# Changing a nanobody against acylphosphatase

The target is acylphosphatase from Actinomycetota.

Target sequence: MSDERARRLTVHGRVQGVFFRASTRDQAERHGVRGWVANRPDGSVEAWLEGEAGAVAEVERWIRDGGPPDAAVDDVAGEDVDPAGHTRFEMRRG

Starting nanobody, numbered sequentially along the chain: QVQLVESGGGLVQPGGSLRLSCAASGFTSDIYFMAWFRQAPGKEREGVSWLRLDSDRTTYVDSVKDRFTISRHNANNTVYLQMNMLKPEDTAIYYCAASDLPDADFDDSEYNYWGQGTQVTVSS

Predicted complex (target, then binder):
């Protein structure tokens, strides 16, 4: 899968309780991106974006642009990771 | 035990209005969100409106924005859904739901208390 990539993001700000996870899943499904999104105990949101490189970039851009309307994204830390073989995009708790 | 009881449903003509009520009782823990969901015949249940109780922030699905308003009355734990400019596609069973999760999201899986539903029918 020569164009497959995976990105692991940690999103800081007012990002929990503002429907960030469901909105991210909707964006990921719209672009065919697989992985997961989860709330962390420190108030951040963590996401795993896996798929075609351009599609992953589109979802990451949407996150960095502020996500859903009620969110306030202060910082996004990201790293390249090896694709894990996710087949869908999941909303997780914790 | 937490109970949610919807009322206010009925038959209305297109362009009409209805006000749904959800009477909540029996809370022994913090409730962070209350929401309205609906299910039309042959369709999946979908979210309509969400209310975050600690801030009174409201959110709406796009198809009902500017027509529906979620609100609450603190003194009697009642949540309302004012539905204006009703359309035939608004025909559904409307459910009140609540979540004790402080980070609940839009999905119905994040809501652990449910009413029995009230029928809304919009037809000429």
């Amino acid at each position: 899968m020569s164009d497959e990539r995976a990105r692991r993001l940690t999103v800081h700000g007012r990002v929990q309780g503002v429907f960030f996870r469901a909105s991210t899943r909707d964006q990921a499904e719209r672009h065919g991106v697989r992985g997961w999104v989860a709330n962390r105990p420190d108030g951040s949101v963590e996401a795993w974006l896996e798929g075609e490189a351009g599609a992953v970039a589109e979802v990451e851009r949407w996150i960095r642009d502020g996500g859903p309307p009620d969110a306030a994204v202060d910082d996004v830390a990201g790293e390249d990771v090896d694709p894990a073989g996710h087949t869908r995009f999941e909303m997780r708790r914790g | 035990q937490v109970q949610l009881v919807e009322s206010g449903g009925g038959l209305v003509q297109p362009g009409g209005s209805l006000r749904l009520s959800c009477a909540a009782s029996g809370f022994t823990s913090d409730i962070y969100f209350m929401a309205w969901f609906r299910q039309a015949p042959g369709k999946e249940r979908e979210g309509v409106s969400w209310l975050r109780l600690d801030s009174d922030r409201t959110t709406y699905v796009d198809s009902v924005k500017d027509r529906f308003t979620i609100s609450r009355h603190n003194a009697n734990n009642t949540v309302y859904l004012q539905m204006n400019m009703l359309k035939p596609e608004d025909t559904a069973i409307y459910y009140c739901a609540a979540s004790d999760l402080p980070d609940a999201d839009f999905d119905d899986s994040e809501y652990n208390y449910w009413g029995q539903g009230t029928q809304v029918t919009v037809s000429s």

All structures here are computer models, and the binding outcomes drawn from them are predictions rather than measurements.

## Design 1: R57Q and D105N

In the starting nanobody, our first reference, R57 in the CDR2 loop forms a salt bridge with target D70. D105 in CDR3 pairs with target R21 and hydrogen-bonds to the backbone of R21 and A22. Can neutral amides replace these charges?

Result: The modelled interaction gets weaker, and the nanobody cannot be placed reliably. Losing both salt bridges is a plausible cause.

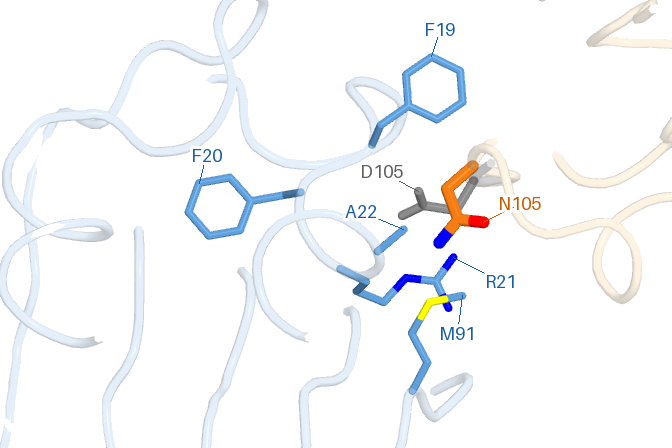
D105N overlaid on the reference pose near target F19, R21 and A22, with the old side chain gray, the new one orange and target residues blue. Throughout, dashed lines are the polar contacts of just the one model drawn; the discussion ignores those that don't recur across predictions.

## Design 2: T59S, P102A and A104V

T59 in CDR2 grazes target F19 and D70. In CDR3, P102 and A104 brush target G17, with A104 also near F19 and R21. What happens when these light contacts change?

Result: The combination is computed to be unfavorable. There is no dependable pose to explain why, though removing proline and adding a branched valine could reshape CDR3.

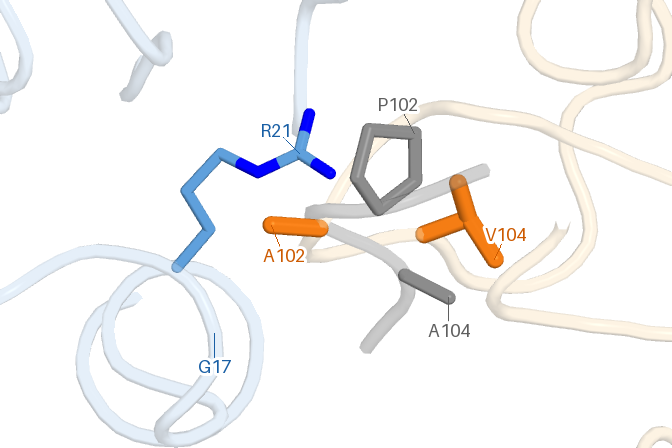
A104V and P102A beside target G17 and R21.

## Design 3: R52Y, D105R and Y111F

The nanobody's R52 and Y111 lightly touch target G17 and F19, respectively, while D105 pairs with target R21. How does a charge reversal fare alongside two aromatic substitutions?

Result: The modelled interaction weakens, leaving the pose uncertain. Arginine at 105 might repel target R21, but its effect is not isolated.

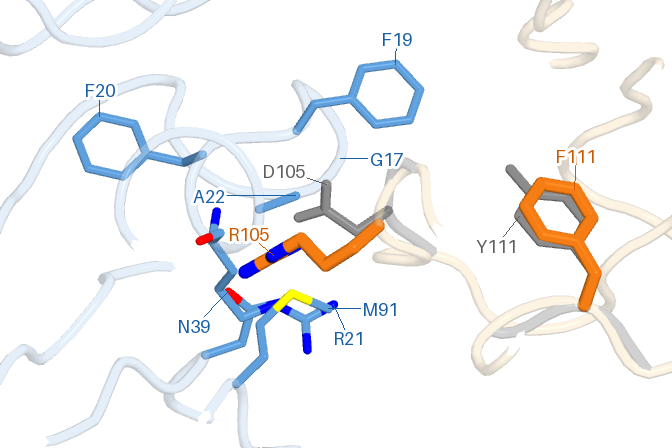
D105R and Y111F overlaid on the reference pose near target F19, R21 and M91.

## Design 4: F33L, D103E and D105N

F33 in CDR1 rests against target G17 and F19. D103 in CDR3 hydrogen-bonds to target R21 and N39 and pairs with R93, while D105 pairs with target R21. Can related side chains do these jobs?

Result: Together they are computed to be unfavorable, with no trustworthy pose. Even conservative changes alter shape, reach or charge, and any of these could matter.

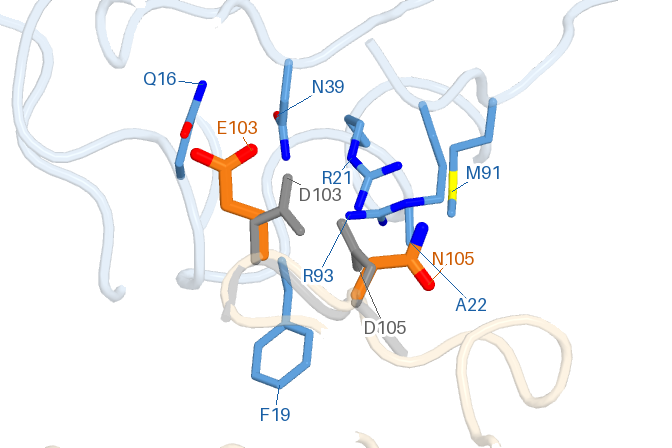
D103E and D105N overlaid on the reference pose near target R21, N39 and R93.

## Design 5: R57S and D103P

The nanobody's R57 and D103 form salt bridges with target D70 and R93, and D103 makes a backbone hydrogen bond to target R21. What do serine and proline do here?

Result: The interaction is weaker in the model, and its geometry is unresolved. Neither replacement can form a salt bridge, and proline may also distort the loop.

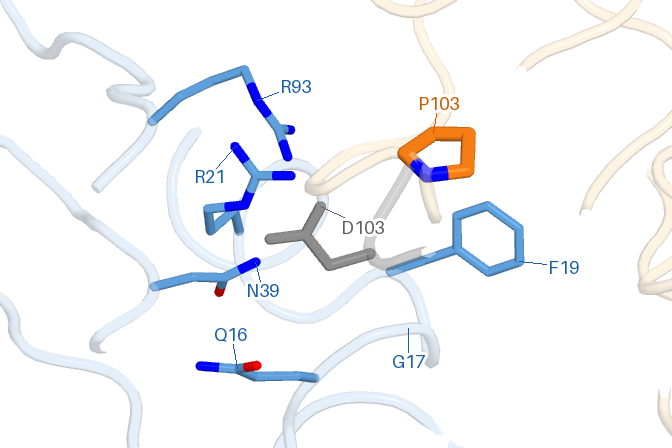
D103P overlaid on the reference pose near target R21, N39 and R93.

## Design 6: D105L, E110Y and Y111N

In CDR3, D105 and E110 both pair with target R21, E110 also reaches target R93, and Y111 skims target F19. Can uncharged residues serve this patch?

Result: This set is computed to be unfavorable and yields no reliable placement. It probably deprives target R21 of both acidic partners.

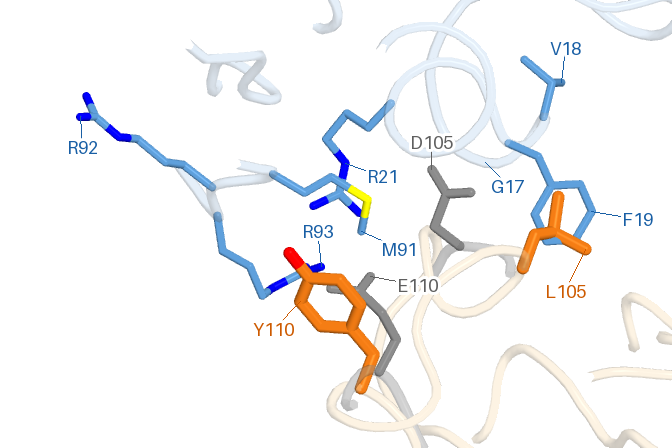
D105L and E110Y overlaid on the reference pose near target R21, M91 and R93.

## Design 7: L101M and D103Y

L101 in CDR3 lies against target R93, the salt-bridge partner of the nanobody's D103. How do a flexible methionine and an aromatic tyrosine compare?

Result: The modelled interaction gets weaker, so the starting nanobody remains the reference. Tyrosine may crowd the site, although the pose is too uncertain to tell.

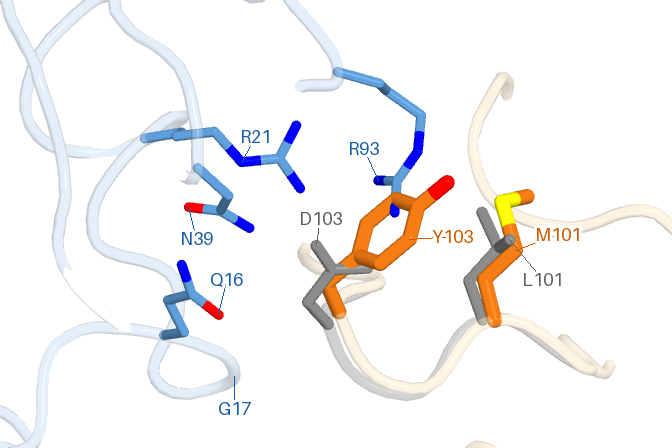
D103Y and L101M overlaid on the reference pose near target Q16, N39 and R93.

## Design 8: F106I and S109Y

F106 in CDR3 sits against target F19 and A22, while S109 has no lasting target contact. What follows from removing one ring and adding another?

Result: The modelled interaction gets stronger, and this becomes the reference. I106 keeps both contacts and adds target M91, while Y109 leans on target R93. The pose shifts: D103 loses its salt bridge to target R93 but gains contact with Q16 and a backbone hydrogen bond to N39. Broader packing may explain the gain, though neither change is tested alone.

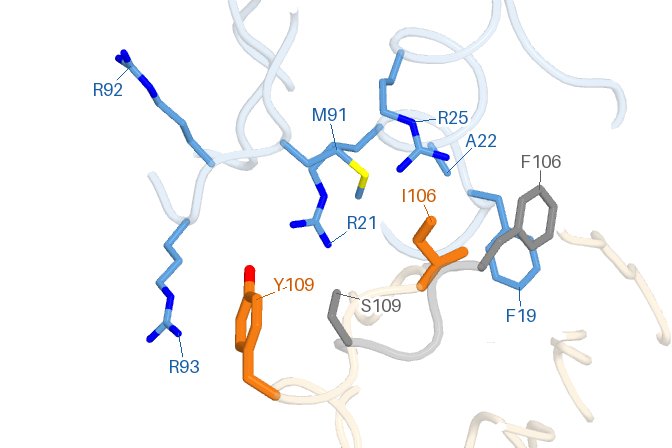
F106I and S109Y beside target F19, A22, M91 and R93.

## Design 9: I106A and E110S

The nanobody's I106 now touches target F19, A22 and M91, and E110 pairs with target R21. Are smaller side chains enough?

Result: The pair is computed to be strongly unfavorable. A106 reaches only target F19, S110 loses the salt bridge, and Y109 loses contact with target R93. Reduced nonpolar contact and lost charge pairing may both contribute.

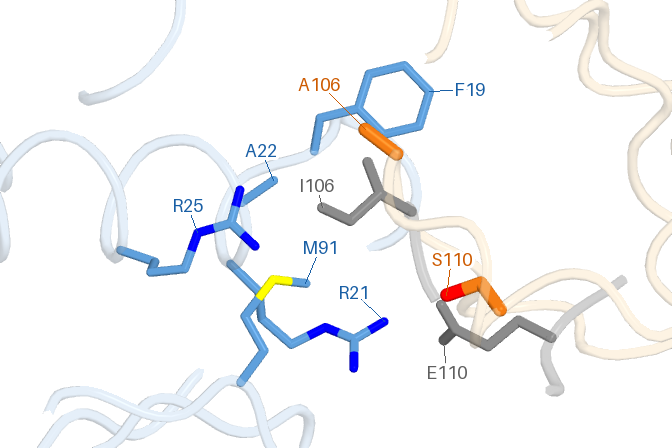
I106A and E110S beside target F19, R21, A22 and M91.

## Design 10: L53A, S55T and T59L

In CDR2, L53 makes no consistent target contact, S55 grazes target D70, and T59 now rests on target F19. How does this reworked loop fare?

Result: The changes are computed to be favorable, and all three enter the reference. The contact partners stay the same, so they do not explain the gain. Leucine at 59 may suit the nonpolar ring of target F19 better than threonine does.

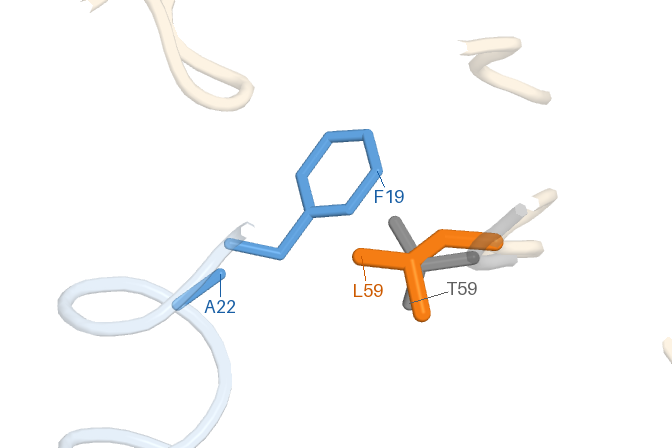
T59L beside target F19 and A22.

## Design 11: W50Y, L59Q and D103F

W50 and L59 in CDR2 both touch target F19. D103 contacts target Q16 and makes backbone hydrogen bonds to R21 and N39. What if CDR2 becomes more polar and position 103 less so?

Result: The modelled interaction gets much weaker. Y50 and Q59 still meet target F19, and Q59 adds a hydrogen bond to target S23. However, F103 loses target Q16 and N39, and R57 loses contact with target F19. One new bond apparently cannot offset a poorer fit.

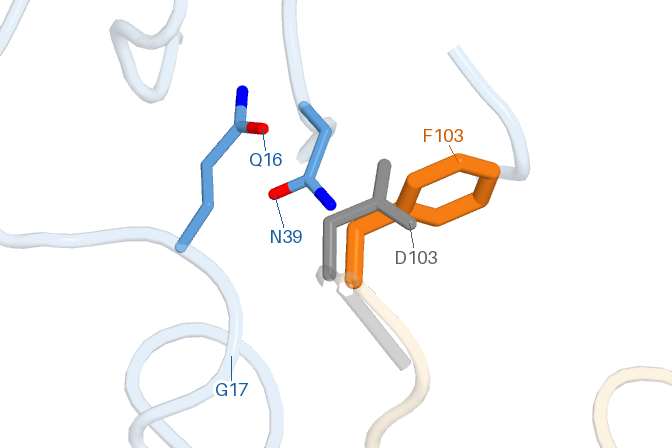
D103F beside target Q16, G17 and N39.

## Design 12: D54R and D103N

D54 in CDR2 has no stable target partner. D103 touches target Q16, R21 and N39 without forming a salt bridge. What does replacing both acids do?

Result: The modelled interaction strengthens, making this the reference. N103 preserves the same contacts, suggesting that its charge is dispensable in this pose. R54 finds no steady partner, but nearby R52 gains contacts with target V18 and F19 and a salt bridge to D70. The benefit may be indirect, and either change could be responsible.

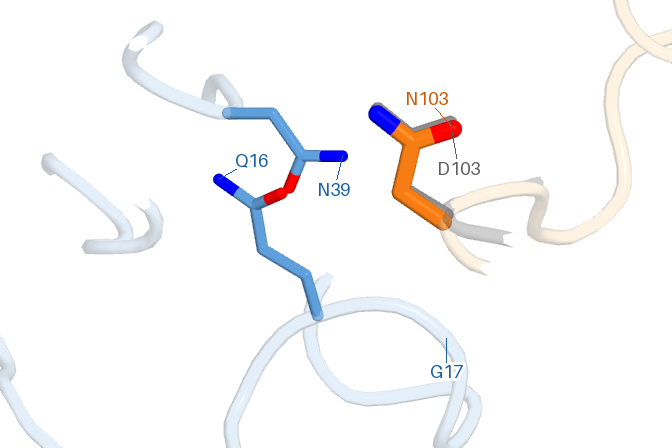
D103N beside target Q16, G17 and N39.

## Design 13: F33I, N103K and D107Y

The nanobody's F33 covers target G17 and F19, N103 meets target Q16, R21 and N39, and D107 brushes target M91. What comes of a smaller CDR1 residue and two larger CDR3 residues?

Result: The design is computed to be highly unfavorable. K103 and Y107 gain hydrogen bonds to target Q16 and R25, respectively, but I33 loses target G17 and K103 loses target N39. R52 also loses its salt bridge, and D105 its bond to the backbone of target R21. These established contacts seem to matter more than the new ones.

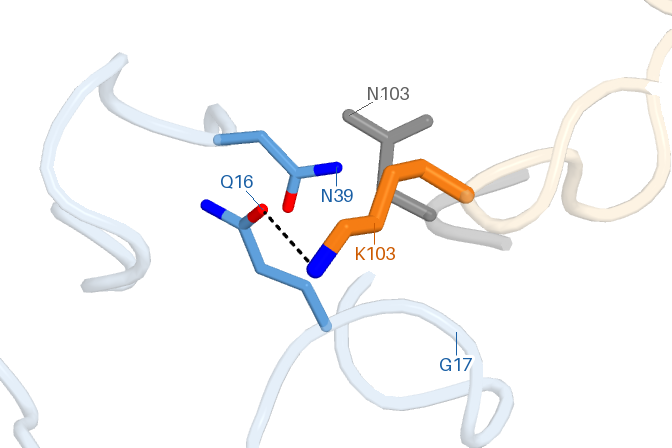
N103K beside target Q16, G17 and N39.

## Design 14: R57M and P102S

The nanobody's R57 lies along target F19, P69 and D70, forming a salt bridge with the last. P102 skims target Q16 and G17. Do arginine's charge and proline's rigidity matter?

Result: The modelled interaction is essentially unchanged, and the reference stays. M57 keeps the packing without the salt bridge, and S102 remains peripheral. Position 57 may contribute mainly through shape here, perhaps because R52 also pairs with target D70.

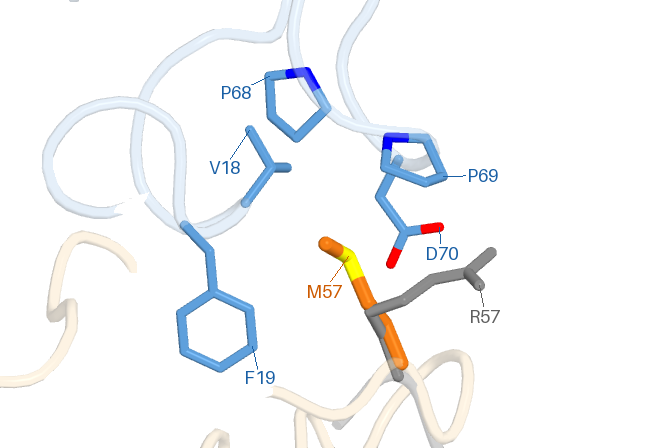
R57M beside target F19, P69 and D70.

## Design 15: A104L and I106E

A104 in CDR3 lightly contacts target G17 and R21, while I106 nestles among target F19, A22 and M91. How do extra bulk and another acid near target R21 play out?

Result: The interaction becomes far weaker in the model. E106 keeps those neighbors and adds a salt bridge to target R21 and a hydrogen bond to A22, while L104 makes no steady contact. N103 loses both backbone hydrogen bonds, and D105 loses its bond to the backbone of target R21. Disrupting this network likely outweighs the new charge pair.

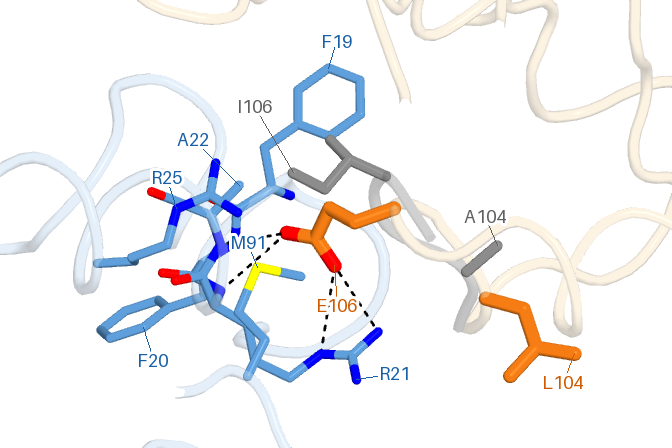
I106E and A104L beside target F19, R21, A22 and M91.

## Design 16: I106Y and Y109H

In CDR3, I106 contacts target F19, A22 and M91, and Y109 rests against target R93. Do tyrosine and histidine suit these sites?

Result: The changes are computed to be very unfavorable. Y106 and H109 hydrogen-bond to target M91 and R93, respectively, but Y106 leaves target F19 and A22. N103 and D105 each lose a hydrogen bond involving backbone, suggesting that the loop fits less well.

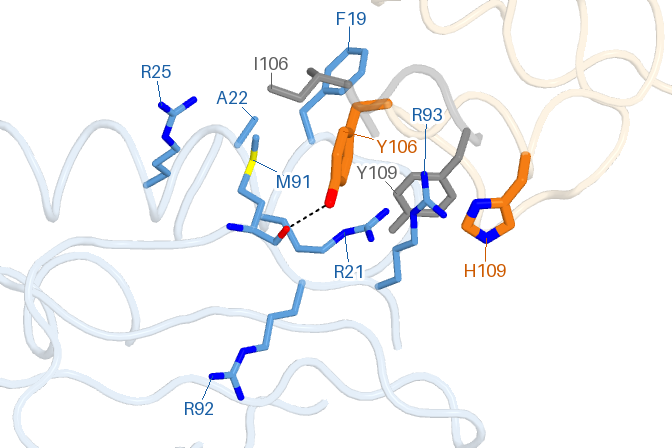
I106Y and Y109H beside target F19, R21, M91 and R93.

## What this target wants from a binder

Design 12 is the best overall, carrying L53A, D54R, S55T, T59L, D103N, F106I and S109Y. Its interface is confidently modelled, and its predicted interaction is far stronger than the starting nanobody's.

Final sequence: QVQLVESGGGLVQPGGSLRLSCAASGFTSDIYFMAWFRQAPGKEREGVSWLRARTDRTLYVDSVKDRFTISRHNANNTVYLQMNMLKPEDTAIYYCAASDLPNADIDDYEYNYWGQGTQVTVSS

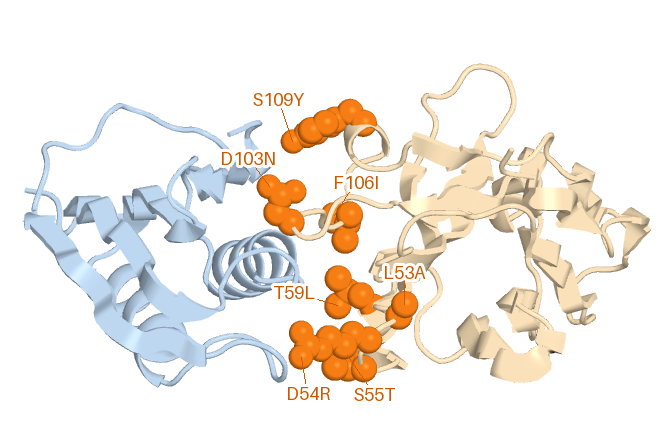
The final complex, with the target pale blue, the nanobody pale orange and side chains that differ from the start as orange spheres.

The predictions favor surrounding target F19 with nonpolar surface: aromatic F33 and W50, aliphatic L59 and I106, and the long side chains of R52 and R57. The nanobody's R52, T55 and R57 also make polar contacts with target D70, although the charge at 57 appears optional.

In CDR3, they favor acidic D105 and E110 facing target R21, a compact polar residue at 103 that preserves the backbone hydrogen bonds to target R21 and N39, and tyrosine at 109 against target R93.

Designs fare worse in the models when they replace D105 or E110, put proline or a larger residue at 103, or exchange I106 for a tiny, charged or aromatic side chain. Because the changes come in groups, these preferences are inferences. Most broadly, the predictions favor keeping the existing packing and backbone hydrogen bonds over trading them for new polar contacts.